Designing a minibinder for a bacterial LpdD-like protein

How does a small protein hold on to a surface that mixes leucines with many lysines? Leucine favors burial away from water, while a charged group is costly to bury without a partner. This site, on a bacterial LpdD-like chaperone-like domain-containing protein, sets the two side by side. Our binder has 65 residues and meets it with two helices. All structures and binding effects here are computed predictions, and none has been measured.

Target sequence: MKRFPIKISKGRFKIEGLVQEIGQDILVSIWGGTHPHIGAVGIAIPRPSLRNPKKWSATSSNFTFVGHKEDTLVKNISEKLAAQLKRNVVVTAGVHWDGMTSREIKTIRNLAQKISDQILKKILLPHR

Starting binder: VSKEDAEKISRIINDIADAAYSAVALAIQEFGKDSPETKRVQREVARLIAALDRIDDEVDGSSSV

Modelled complex:
Amino acid sequence: MKRFPIKISKGRFKIEGLVQEIGQDILVSIWGGTHPHIGAVGIAIPRPSLRNPKKWSATSSNFTFVGHKEDTLVKNISEKLAAQLKRNVVVTAGVHWDGMTSREIKTIRNLAQKISDQILKKILLPHR
Amino acid sequence: VSKEDAEKISRIINDIADAAYSAVALAIQEFGKDSPETKRVQREVARLIAALDRIDDEVDGSSSV
């Protein structure tokens, strides 16, 4: 079993997490803000893309306790990792941000991409 | 650089990174994770990702912390 931490920040959004390789499956837990919790779970499985069968995509399902914030985060991360790694992925996220603006929602989307990239680097480029 | 242009550049950078990671995944599948061929692909992809990170930093006007 291989495990490693992750950290990323942008402005007021600081996110920490833990990645665990459990056999072929990947479990990611993510937290941040003043009151860390588990607000959403994203589950993704890899599949060939319907648009281009030579490319891979993912099928996901999400369960959310707290609104749209963590829902988008767990969905984006789980789908990206499942597609790129061709593995089953489970992502939990619990972050608390009050009063998000449209700009901040966009920031969260970009942050999901950066989190996924950090994880991909650690798994696929281990000599970094 | 405008916000819209910065977002377009970042999207293209992400697409390039995704393709590079796919090359690593394929090398592992074809040559094994410990092969000299896979390690060379990993080294070259790491260089590419570092270059893409520098471009992304210039477009954002800030570095990650």

At the start, binder Tyr21 lies against target Asp117, Leu120, Lys121, Leu124 and Leu125. Binder Glu7, Asp18, Asp53 and Asp56 form salt bridges with target Lys106, Lys80, Lys121 and Lys114, respectively. Each mutant is made from, and compared with, the best binder so far, which we call the working design.

My read on N14L/Y21R/A46Q is a predicted loss in affinity. Before the change, binder Asn14 rests on target Gln113 and binder Ala46 grazes target Leu125. The mutant has no reliable pose, so its contacts are unknown. Placing a charged arginine among the target's leucines is a plausible cause, though the mutations are not tested separately.

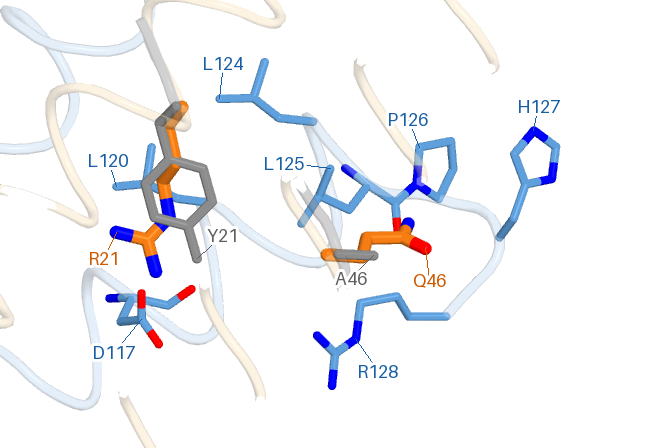
Y21R/A46Q laid onto the earlier pose near target Asp117, Leu120, Leu124 and Leu125, with old side chains gray, new ones orange and target residues blue. The close-ups each come from a single predicted structure, whose polar contacts are dashed; the description keeps to bonds found in a majority of the models.

For A25V/V65I, the computed call is far better binding, and this becomes the working design. On the first helix, binder Ala25 only brushes target Gln84, whereas valine settles against target Lys86 and Leu124. Binder position 65, in a loop, makes no lasting contact either way. The added nonpolar packing at 25 is therefore the likelier explanation, although it is not isolated.

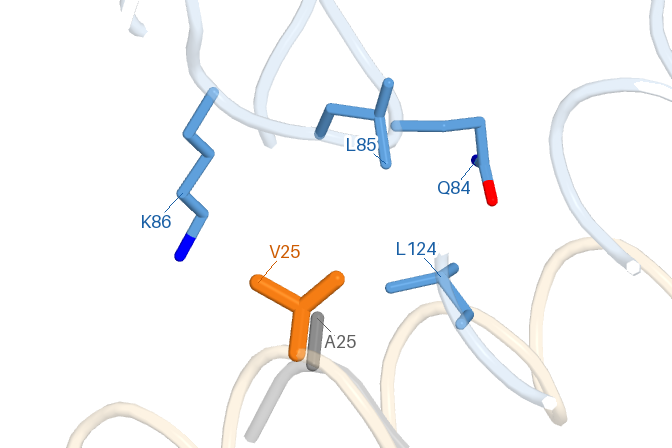
A25V beside target Gln84, Leu85, Lys86 and Leu124.

With I49V/D53R, the binder is predicted to grip the target worse. Shortening binder Ile49 gives up its packing against target Lys121 and Leu125, and binder Arg53 trades a salt bridge to Lys121 for one to target Asp117. Binder Tyr21 gains a hydrogen bond to that aspartate, while binder Ala46 loses packing against target Arg128. The new polar contacts apparently do not repay the losses.

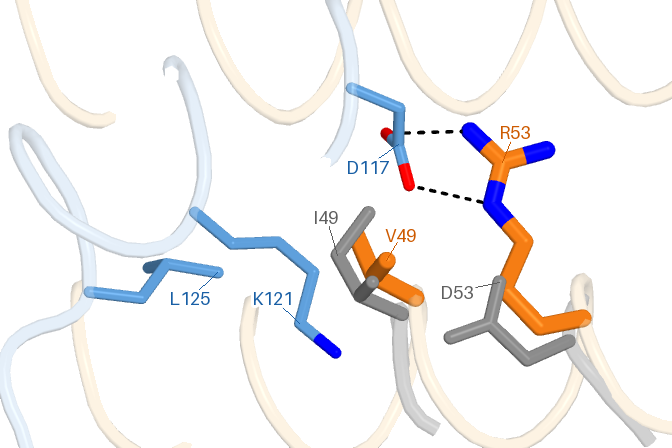
I49V/D53R with target Asp117, Lys121 and Leu125.

S22Q/Q29Y/Q42F makes predicted binding much weaker, leaving no dependable pose. In the working design, Ser22 and Gln29 only skim target Gln84 and Lys86, but binder Gln42 hydrogen-bonds to the backbone of target Leu124. Phenylalanine's side chain cannot make that bond, which may account for part of the loss.

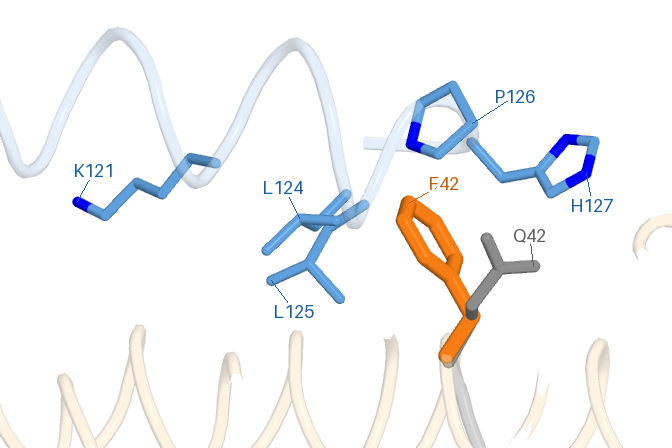
Q42F laid onto the earlier pose near target Leu124, Leu125 and Pro126.

V25Y/Q29S/Q42L is expected to render the binder far less potent at binding, and again the model cannot place it with confidence. Leucine at binder position 42 also lacks the hydrogen-bonding amide, and tyrosine may be too large for the space binder Val25 fills against target Lys86 and Leu124. Either could contribute.

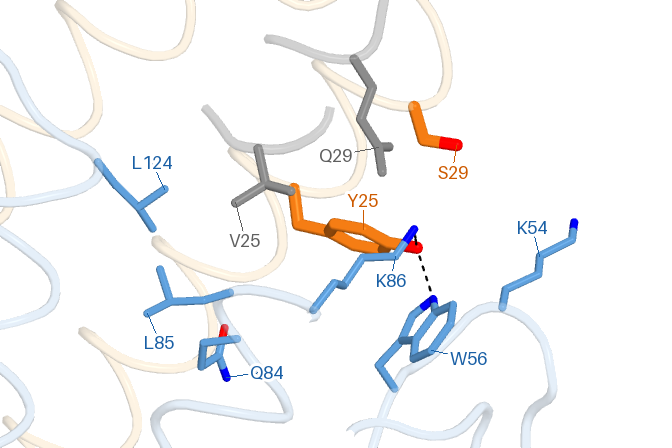
V25Y/Q29S near target Gln84, Leu85, Lys86 and Leu124.

I read K3E/Q29E as a predicted gain in affinity, and both mutations carry forward. Binder Glu29 turns a glancing contact with target Lys86 into a salt bridge. Binder Glu3 just reaches target Lys106, where the old lysine had no steady partner. Both changes plausibly suit this positive surface, even though binder Ile49 slips off target Leu125.

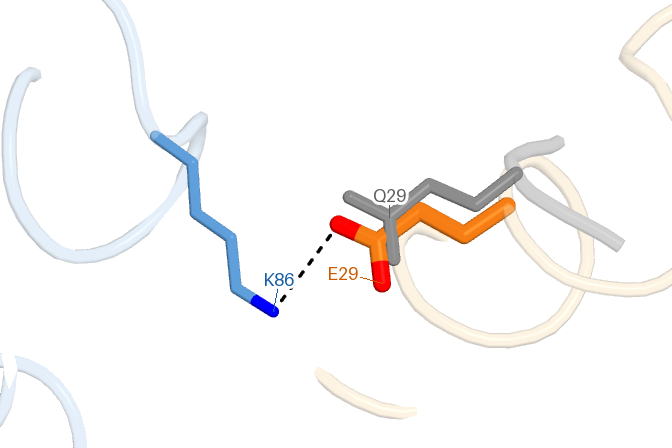
Q29E beside target Lys86.

For Y21F/V45E/A46V, the computed call is far worse binding, with no trustworthy pose. Binder Tyr21 loses its hydroxyl, and binder Ala46, at the edge of target Leu125, gains a branch. Binder Val45, which lay against that leucine, becomes a carboxylate. Burying this charge is a reasonable suspect, but the other mutations cannot be cleared.

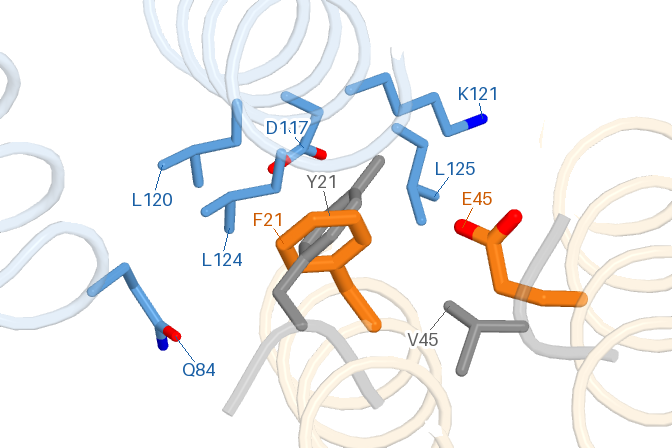
Y21F/V45E among target Leu120, Lys121, Leu124 and Leu125.

With A46G/A50D/D53E, the binder is modelled to grip better, and this becomes the working design. Binder Ala50 had no steady contact, but aspartate there bridges to target Lys121 and Arg128. Binder Glu53 keeps the bridge to Lys121, and binder Gly46 lightly touches target Leu125 and Arg128. Farther along, binder Asp60 gains a bridge to target Lys114. The broader charge pairing probably helps, though the credit belongs to the set.

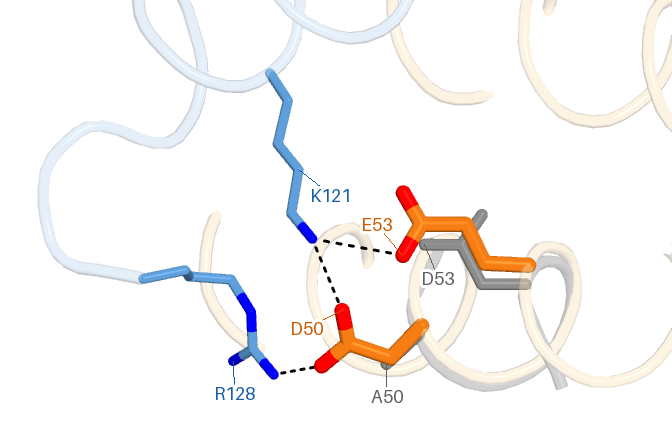
A50D/D53E with target Lys121 and Arg128.

R47K/D56E makes predicted binding no different to speak of, so it is not kept. Either basic residue at binder position 47 merely grazes target Arg128. Binder Glu56 loses the aspartate's salt bridge to target Lys114, suggesting that this pair contributes little by itself.

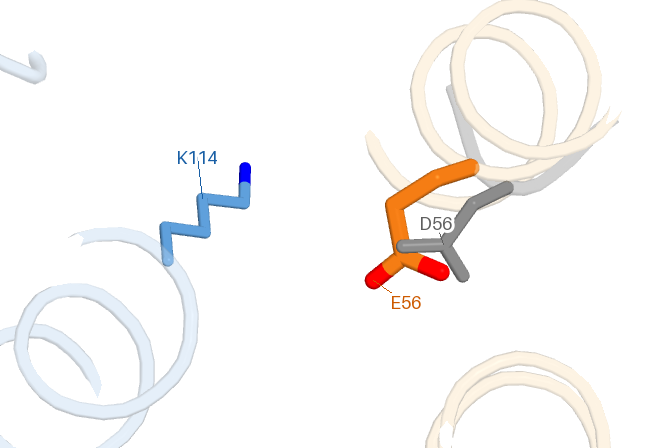
D56E beside target Lys114.

L26A/I28M/D60E is expected to leave the binder about as potent at binding as the working design. Binder Ala26 gives up a faint contact with target Lys86, binder Met28 sits more fully on target Leu124, and binder Asn14 gains packing against target Gln113. Binder Glu60 reaches target Lys10 as well as Lys114. The contacts do not explain why these additions bring no gain.

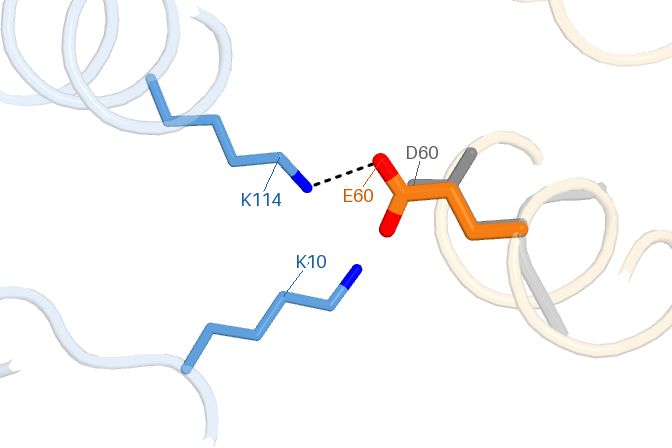
D60E with target Lys10 and Lys114.

My read on V45Y/G46E is a large predicted loss in affinity. Binder Val45 and Gly46 both face target Leu125, and no reliable pose survives their replacement. The tyrosine may crowd that leucine, or the glutamate may bring charge too close to it.

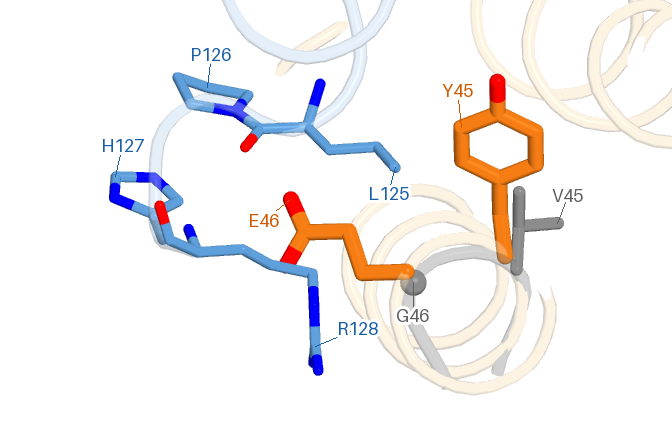
V45Y/G46E laid onto the earlier pose near target Leu125, Pro126 and Arg128.

For A23L/D60E, the computed call is no real difference. Binder position 23 makes no regular contact as either alanine or leucine. Binder Glu60 again adds a bridge to target Lys10 while keeping Lys114. An exposed salt bridge may barely repay the cost of displacing water and ordering flexible side chains.

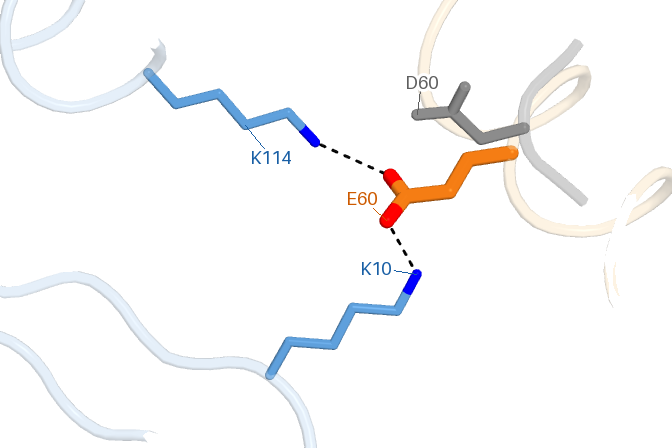
D60E near target Lys10 and Lys114.

With S22A/V25F/G46A, the binder is predicted to grip worse. Binder Phe25 keeps target Lys86 but leaves Leu124 for Leu85. Binder position 22 still skims target Gln84, and binder Ala46 now rests on target Arg128. Elsewhere, binder Ile49 loses target Lys121, binder Asp60 switches from target Lys114 to Lys10, binder Asp18 swaps packing against target Gln84 for a hydrogen bond, and binder Tyr21 bonds to the backbone of target Asp117. The large ring may be shifting the whole interface, which would also fit the earlier loss with tyrosine at 25.

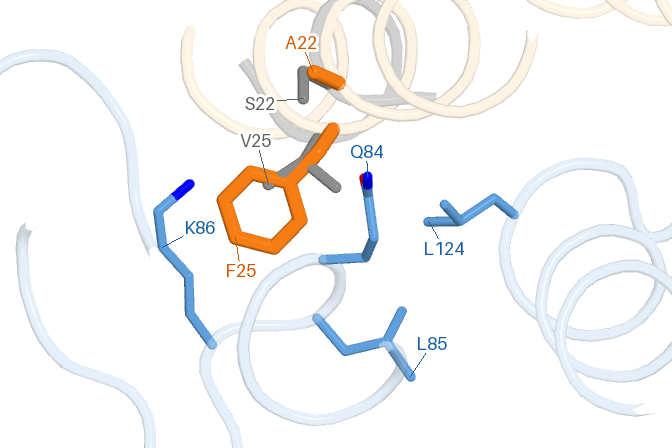
S22A/V25F with target Gln84, Leu85, Lys86 and Leu124.

K8R/R47K/D60E leaves modelled binding essentially unchanged, perhaps because every charge is conserved. Binder position 8 has no steady partner before or after, and binder position 47 still brushes target Arg128. Binder Glu60 once more adds target Lys10 to its pairing with Lys114.

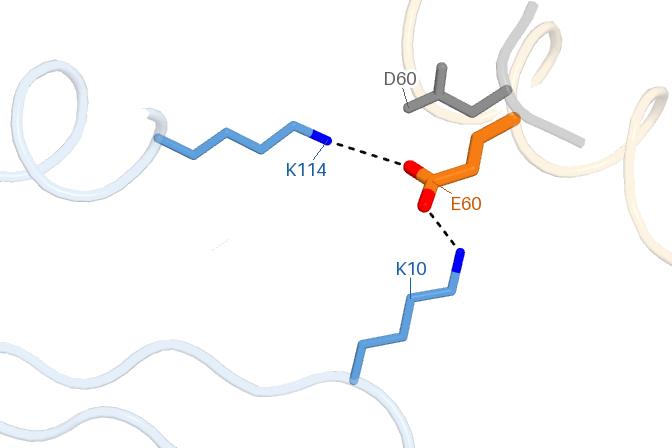
D60E alongside target Lys10 and Lys114.

A20G/R47K is predicted to render the binder about equally potent at binding. Neither alanine nor glycine at binder position 20 engages the target, and binder Lys47 keeps only a slight contact with target Arg128. Glycine tends to destabilize helices, but no such cost is evident here.

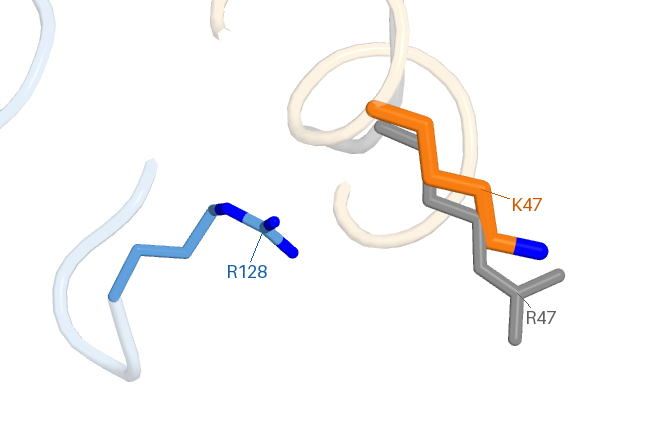
R47K beside target Arg128.

I read E7D/S35G as no real difference in predicted affinity. The shorter acid at binder position 7 still bridges to target Lys106, so the exact length seems unimportant. Binder position 35 sits in a loop, with no lasting contact in either form.

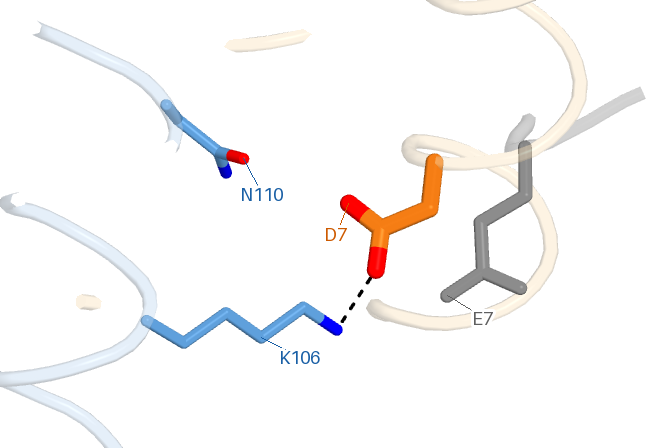
E7D with target Lys106 and Asn110.

For R43Y/G46L/D60E, the computed call is about the same binding. Binder Tyr43 loses a faint contact with target Arg128. Binder Leu46 lies against target Leu125 and Pro126, where glycine hardly reached, while binder Gln42 loses its packing against Leu125. Binder Glu60 and Glu3 add bridges to target Lys10 and Arg103, respectively. Position 46 evidently has room for leucine, so bulk there is an unlikely explanation for the earlier losses.

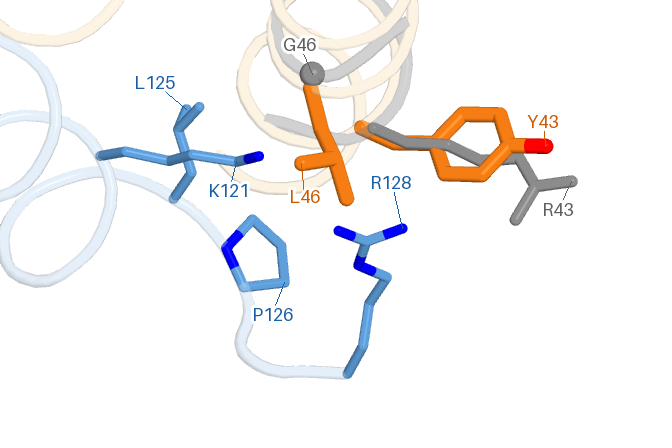
R43Y/G46L near target Lys121, Leu125, Pro126 and Arg128.

With D18N/L26A, the binder is expected to grip about the same. Binder Asn18 stays against target Gln84 and loses the salt bridge to target Lys80, but the change also removes a negative charge close to target Asp117. These effects may cancel. Binder Ala26 again sheds only a marginal contact with target Lys86.

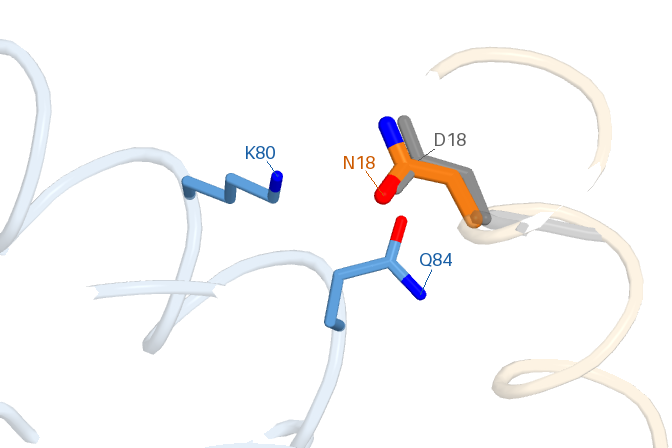
D18N with target Lys80 and Gln84.

The best design overall carries K3E/A25V/Q29E/A46G/A50D/D53E/V65I. It is predicted to bind far better than the start, and its interface is modelled with confidence.

Final binder: VSEEDAEKISRIINDIADAAYSAVVLAIEEFGKDSPETKRVQREVGRLIDALERIDDEVDGSSSI

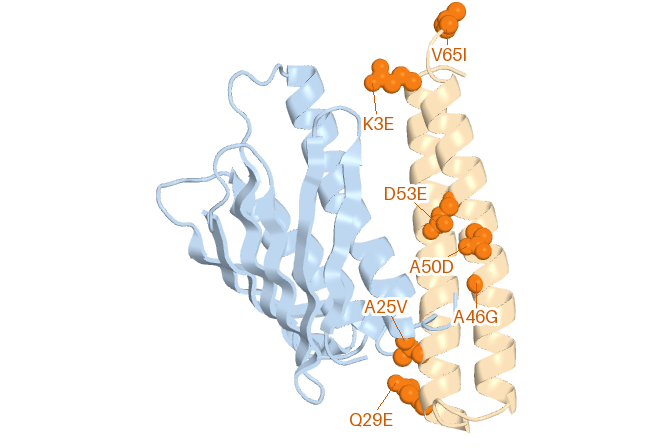
The whole final complex, with the target pale blue, the binder pale orange and side chains that differ from the start as orange spheres.

The predictions favor a closely fitted nonpolar center over target Leu120, Leu124, Leu125 and the side chain of Lys121. The binder supplies it with an aromatic Tyr21, compact valines at 24, 25 and 45, and Ile49, while its Gln42 offers an amide to the backbone of target Leu124.

Around that center they favor acids: binder Glu29 for target Lys86, and binder Asp50 and Glu53 for target Lys121, with Asp50 also reaching target Arg128. The binder's acids at 3 and 7 pair with target Lys106, at 18 with target Lys80, and at 56 and 60 with target Lys114, but conservative changes at 7, 18, 56 and 60 make little predicted difference.

The predictions disfavor mutants that put arginine at binder position 21, an aromatic ring at 25, or charge or bulk at 45, as well as those that remove the amide at 42 or shorten Ile49 while reversing the charge at 53. Each of these changes comes with others, so each warning is an inference.